The bacteriophage Gp15 protein posed a mixed chemical problem: its helices placed hydrophobic side chains right beside charged ones, with largely polar loops nearby. A nanobody had to cover the greasy patches without burying a charge unpaired.

Target sequence: MKELLTGNLPNSFLIGGREYHISSDFRAMLRLEEIFSSEKLTDEEKAERALKLFYGCIPEPLEEAVERLCYFWSCGRQEQEGRAKGEGAAQPPIYSFAHDAGLIYGAFLTQYGIDLSRKSLHWWQFMALFEALEEDRVLKEVMRCRAVEIKGDMPQAQKDYYNAMKRRYALPLPEQEERQQSALVAALMGDGKVDEVMACMKKK

Starting nanobody: QLQLVESGGGLVQAGGSMRLSCAASGSFGLNRDGWHRQAPGKQRELVAAIILVVAAYDDSVKGRFTISRDNTKNTVYLQMNSLKVEDTAVYYCARTVLLGDGETYWGQGTQVTVSS

Structure prediction before any mutation:
Amino acid sequence: MKELLTGNLPNSFLIGGREYHISSDFRAMLRLEEIFSSEKLTDEEKAERALKLFYGCIPEPLEEAVERLCYFWSCGRQEQEGRAKGEGAAQPPIYSFAHDAGLIYGAFLTQYGIDLSRKSLHWWQFMALFEALEEDRVLKEVMRCRAVEIKGDMPQAQKDYYNAMKRRYALPLPEQEERQQSALVAALMGDGKVDEVMACMKKK
Amino acid sequence: QLQLVESGGGLVQAGGSMRLSCAASGSFGLNRDGWHRQAPGKQRELVAAIILVVAAYDDSVKGRFTISRDNTKNTVYLQMNSLKVEDTAVYYCARTVLLGDGETYWGQGTQVTVSS
Repeated sequence: MKELLTGNLPNSFLIGGREYHISSDFRAMLRLEEIFSSEKLTDEEKAERALKLFYGCIPEPLEEAVERLCYFWSCGRQEQEGRAKGEGAAQPPIYSFAHDAGLIYGAFLTQYGIDLSRKSLHWWQFMALFEALEEDRVLKEVMRCRAVEIKGDMPQAQKDYYNAMKRRYALPLPEQEERQQSALVAALMGDGKVDEVMACMKKK
Repeated sequence: QLQLVESGGGLVQAGGSMRLSCAASGSFGLNRDGWHRQAPGKQRELVAAIILVVAAYDDSVKGRFTISRDNTKNTVYLQMNSLKVEDTAVYYCARTVLLGDGETYWGQGTQVTVSS
């Protein structure tokens, strides 16, 4: 996307003929990811929270507001300009901003000298730098290990390495993890469901 | 791995109703879900799409078709009412994984035949 070179990165959108300043910093997009990934929120609640976070209000018409948010989230890739369709199973996400935050922070600091706890980056800038992370970053090795398919013709030592990495860096199951956390909190607050908490934890 | 499986197709008389289902075996966060159809000798065309609570429809089906989603079942529905012979097509479920690789994935399709 040439906006990174021309300096025309989007910071506002016209919705229904009115201009709305947007939350274009990458941290706002990380908050949007948390909203969209929630298994507890309804679609109505997700839309309300996401639009308020992004625009500061809920613009009208709603269809246009959501379309511009999706356009921004996708770094301008919303147009269907003859993209190849997937005819098989999609690959699951091999990273999570929430789960991998430490690895992402370390990668930006070591490769770019950017302290993400202190620097403001436009979402499109952040994603361009994230995608340009070198293969020798710990994060990139973790992503490879999550994605790799263990094949019978691999040396045993290599299979053992990949399986260990997959276990160590497994992305959590959101619903199951939330259930365990909620049960633990309830037990600690004295709700008397210690056996249920222990059973939930043992399923792991 | 995200897989999409359509169901609910079949033969129906004109004026009748039918509900198509699309069960997804995985998906995370923000997706654009849609139904497309392809009649014999025609190009595949978008019928309906939904993102969160926002739905959009092709003009030929507005007021007759309703797209919806049940997040607890990870399933997308197309309720088709007042069916016409012109609605006869293979219907495909599609999902664009916006919180992911940004690519569109398709189901195998289900036949809908509307008889006069």

All structures and outcomes here came from computational prediction rather than measurement, and real binding may differ. Numbering runs sequentially along each chain, not by an antibody scheme, and all edits were to the binder.

## Candidate 1: V54->H

Binding after V54->H was predicted to be far weaker. This CDR2 valine had rested against the target's helical L62, E63 and V66, and the variant could not be placed reliably. Histidine was probably too bulky or polar for that patch.

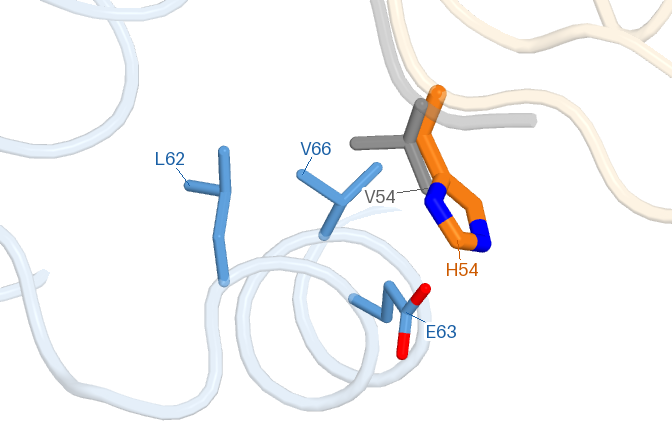
V54->H beside target L62, E63 and V66, with the old side chain gray, the new one orange and target residues blue. Here and below, any dashes link polar atoms that lie close in one sampled model; only those that persist from model to model count as bonds in the text.

## Candidate 2: I51->V

The I51->V variant was expected to bind more strongly than the start and became the current lead. One methyl group shorter, this CDR2 residue still met target V66 and C70. The binder shifted, bringing its L98 against target W73 and its W106 against target A84, so the trim may have allowed better seating.

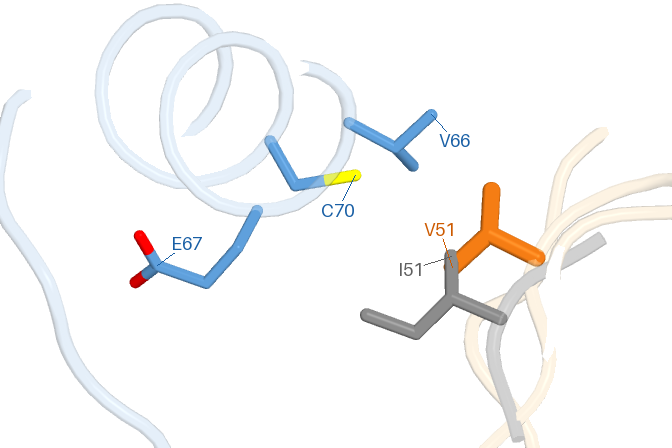
I51->V with target V66, E67 and C70.

## Candidate 3: G100->D

Logged G100->D. Predicted affinity: about the same, so glycine stayed. In CDR3, aspartate turned a glancing contact with target Y95 into a hydrogen bond. The pose moved, however, and hydrogen bonds from binder N71 to target D43 and binder L98 to target W73 disappeared, perhaps cancelling the gain.

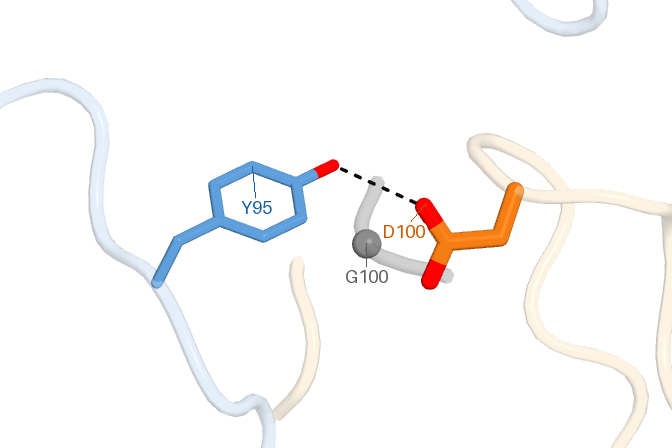
G100->D near target Y95, with the old binder laid onto the new pose.

## Candidate 4: F28->H, L52->N

Together, F28->H and L52->N sharply reduced modelled affinity. F28 in CDR1 had lacked a steady partner, whereas L52 in CDR2 had lain against target D43, K46 and A47. No dependable complex emerged. Losing leucine's nonpolar packing seemed the likelier cause, though neither edit was tested alone.

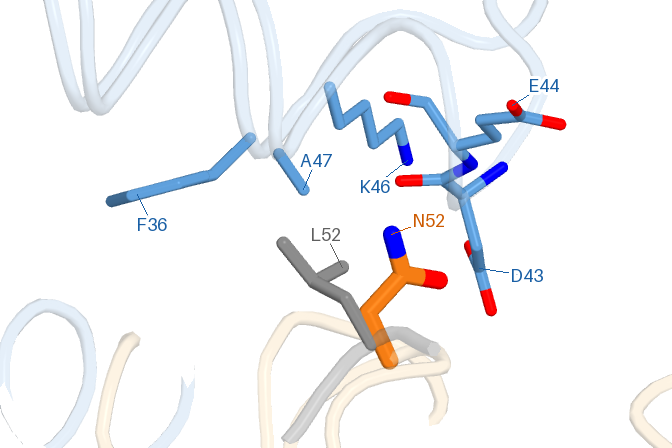
L52->N laid onto the earlier pose, with target F36, D43, E44, K46 and A47.

## Candidate 5: L30->M, L52->R

Computed binding after L30->M and L52->R was much weaker. L30 in CDR1 had touched target F36, and L52 the helix around target A47. The variant found no convincing position. Longer, more flexible side chains, one of them charged, may have fitted these surfaces poorly.

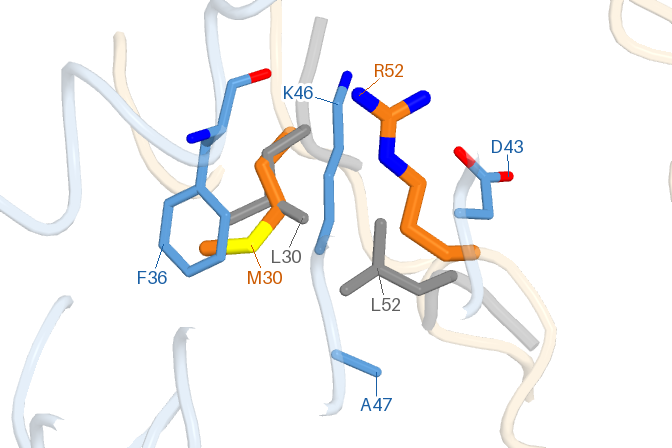
L52->R and L30->M laid onto the earlier pose, with target F36, D43, K46 and A47.

## Candidate 6: V53->R

The V53->R variant was predicted to bind far more weakly than the current lead. This CDR2 valine had sat against target D43 and E44. Those acids might have welcomed arginine, yet placement became uncertain, suggesting that compact shape mattered more than complementary charge.

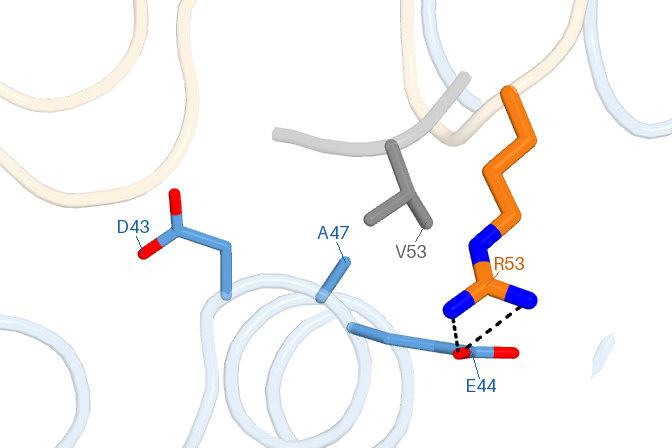
V53->R with target D43, E44 and A47.

## Candidate 7: G29->N, T104->N

Logged G29->N and T104->N. Predicted affinity: improved, and both were carried forward. N29 in CDR1 brushed target E33, F36 and W73, where glycine had made no lasting contact. Position 104 in CDR3 still only grazed target E79. The benefit may have come from a shifted pose, which gave binder L2 a backbone hydrogen bond to target Q91 and set binder F28 against target S37 and E39.

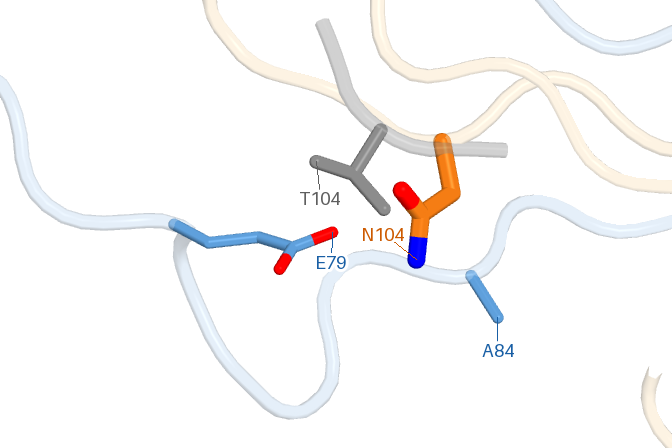
T104->N with target E79 and A84.

## Candidate 8: F28->E, G100->Q

The pair F28->E and G100->Q was modelled as strongly affinity-reducing. F28 had leaned on target S37 and E39, and the G100 backbone had hydrogen-bonded to target R77. No reliable pose remained. Repulsion from target E39 or lost glycine flexibility could each have contributed.

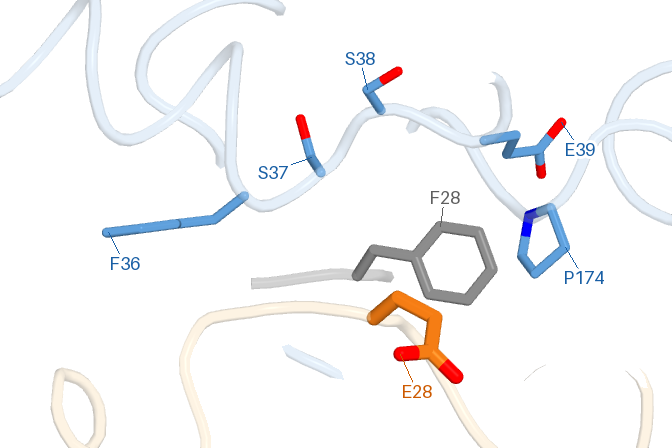
F28->E with target F36, S37, S38 and E39.

## Candidate 9: R32->G, E103->D

Binding after R32->G and E103->D was computed to be far weaker. Both original residues had formed salt bridges, R32 in CDR1 with target E79 and E103 in CDR3 with target R83. Removing one charge and shortening the other's reach plausibly explained why no trustworthy complex appeared.

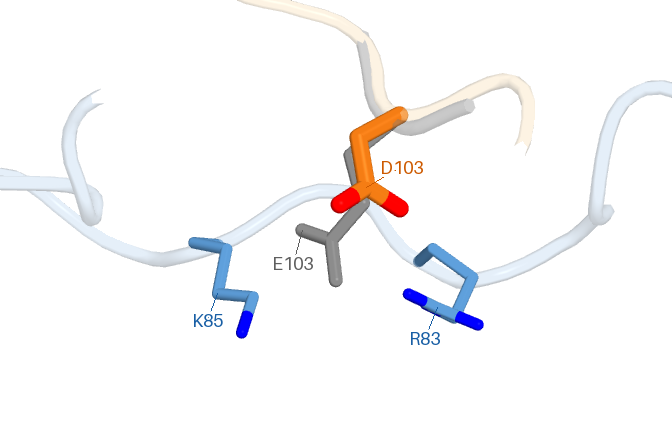
E103->D laid onto the earlier pose, with target R83 and K85.

## Candidate 10: N104->T

The N104->T reversion was expected to bind more weakly than the current lead. Both residues merely skimmed target E79, so local contacts explained little. The binder moved, losing the hydrogen bond to target Q91 and its F28 contacts with target S37 and E39. Asparagine may have supported that pose indirectly.

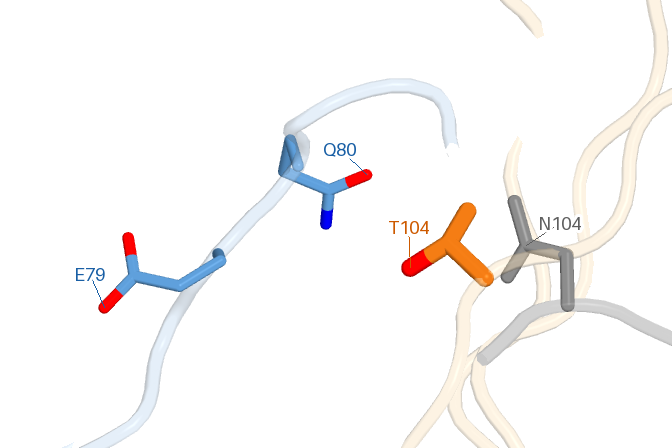
N104->T with target E79 and Q80.

## Candidate 11: L30->M

Logged L30->M. Predicted affinity: greatly worsened. Methionine kept leucine's partners, target F36 and W73, but the pose shifted and hydrogen bonds from binder L2 to target Q91 and binder N71 to target S38 broke. Leucine's branched shape may have seated the binder better. This also meant that L52->R could not take sole blame for candidate 5.

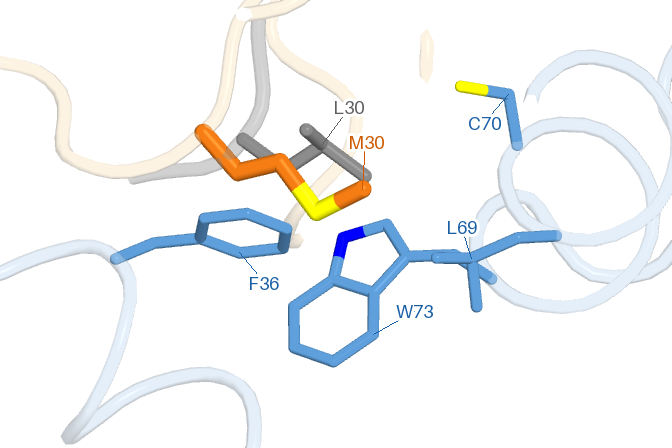
L30->M with target F36, L69, C70 and W73.

## Candidate 12: F28->S, N29->G, G102->V, N104->S

Combining F28->S, N29->G, G102->V and N104->S enhanced modelled affinity, and this became the current lead. In CDR3, G102 had hardly reached the target, while valine packed against target S74, R77, Q78 and E79 and hydrogen-bonded backbone to backbone with Q80. Binder S104 hydrogen-bonded to target E79. In CDR1, S28 gave up phenylalanine's packing and G29 made only faint contact. The CDR3 gains offered the likeliest explanation, but no edit was isolated.

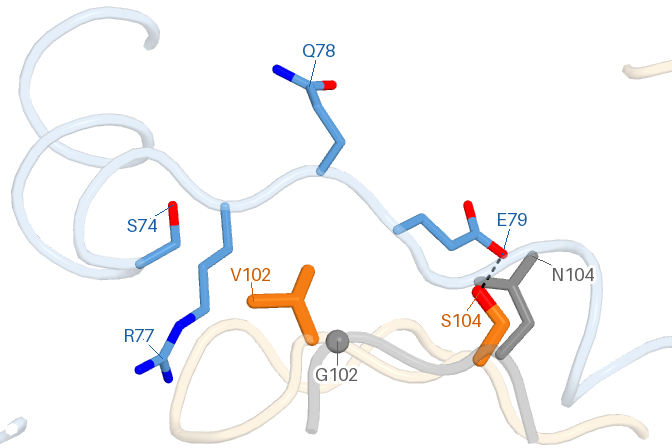
G102->V and N104->S with target S74, R77, Q78 and E79.

## Candidate 13: D101->Y, E103->D

Predicted binding after D101->Y and E103->D was about the same, and neither was kept. Position 101 in CDR3 touched the target only lightly with either side chain, while the shorter D103 lost the salt bridge to target R83. Unless tyrosine compensated, that bridge was dispensable here, casting suspicion on R32->G in candidate 9.

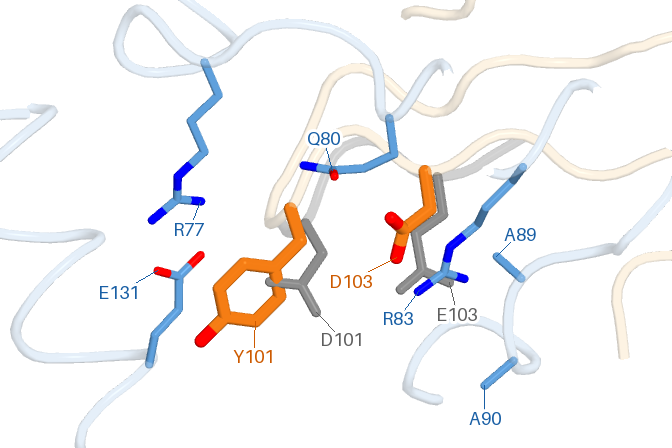
D101->Y and E103->D with target R77, Q80, R83 and E131.

## Candidate 14: G29->I

The G29->I variant was expected to bind more weakly than the current lead. Like glycine, isoleucine only brushed target F36, and binder Q1 and L2 lost their contacts with target Q91. Glycine and asparagine, both present in leads, adopt backbone angles that isoleucine resists, which might explain the difference.

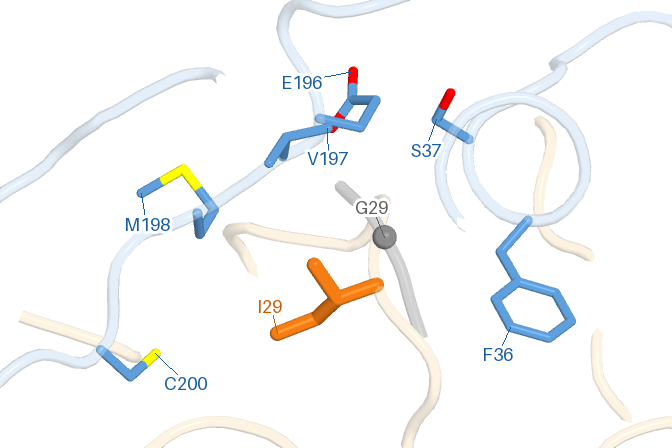
G29->I with target residues including F36 and S37.

## Candidate 15: L30->F, L98->I, E103->D, Y105->F

The set L30->F, L98->I, E103->D and Y105->F greatly reduced computed affinity. F30 added contact with target C70, and I98 in CDR3 with target W73 and S74. However, D103 lost the bridge to target R83, and F105 lost tyrosine's hold on target A90, Q91 and P92. In the shifted pose, extra helix contacts apparently failed to repay losses along the loop, though no single edit could be blamed.

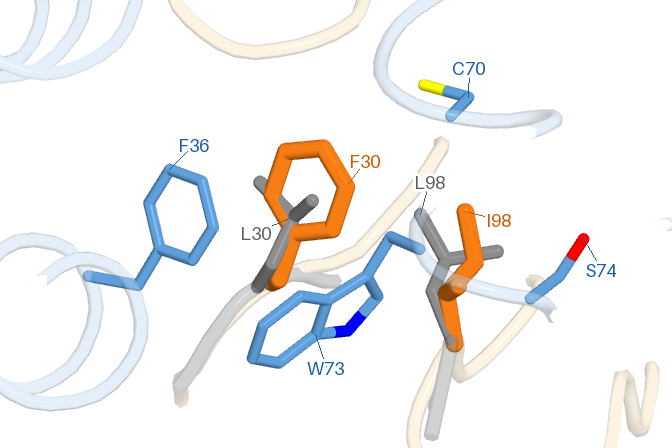
L30->F and L98->I with target F36, C70, W73 and S74.

## What the predictions favored

Candidate 12 ranked best overall, with a confidently modelled interface and predicted binding far better than the start. Its net edits were F28->S, I51->V, G102->V and T104->S.

Final sequence: QLQLVESGGGLVQAGGSMRLSCAASGSSGLNRDGWHRQAPGKQRELVAAIVLVVAAYDDSVKGRFTISRDNTKNTVYLQMNSLKVEDTAVYYCARTVLLGDVESYWGQGTQVTVSS

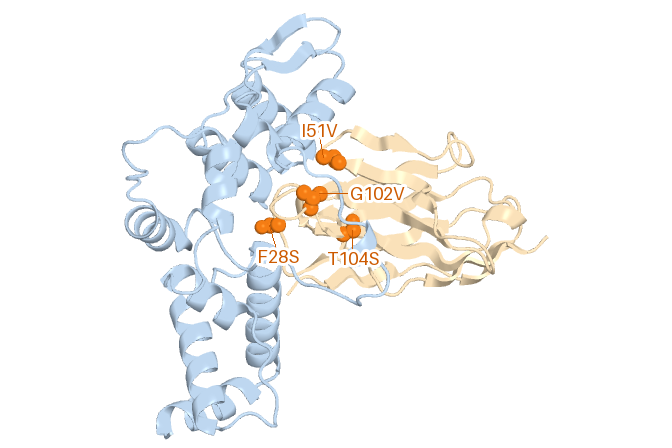
The final complex, with the target pale blue, the binder pale orange and side chains that differ from the start as orange spheres.

Against the target's helices, the predictions favored branched, nonpolar binder residues: leucine at 30 and 52 around target F36, and valine at 51, 53 and 54, even beside acids. Binder L98 and L99 extended this surface over target C70 and W73. Along target residues 77 to 80, the best combination offered valine at 102 for packing and serine at 104 for hydrogen bonding. Binder L2 and Y105 held the target's Q91 and P92, and several weaker-ranked variants lost the hydrogen bond there.

The predictions disfavored large polar or charged replacements in CDR2, methionine at 30, isoleucine at 29, threonine in place of asparagine at 104 and, less certainly, removal of binder R32. New contacts did not reliably help when they displaced existing ones.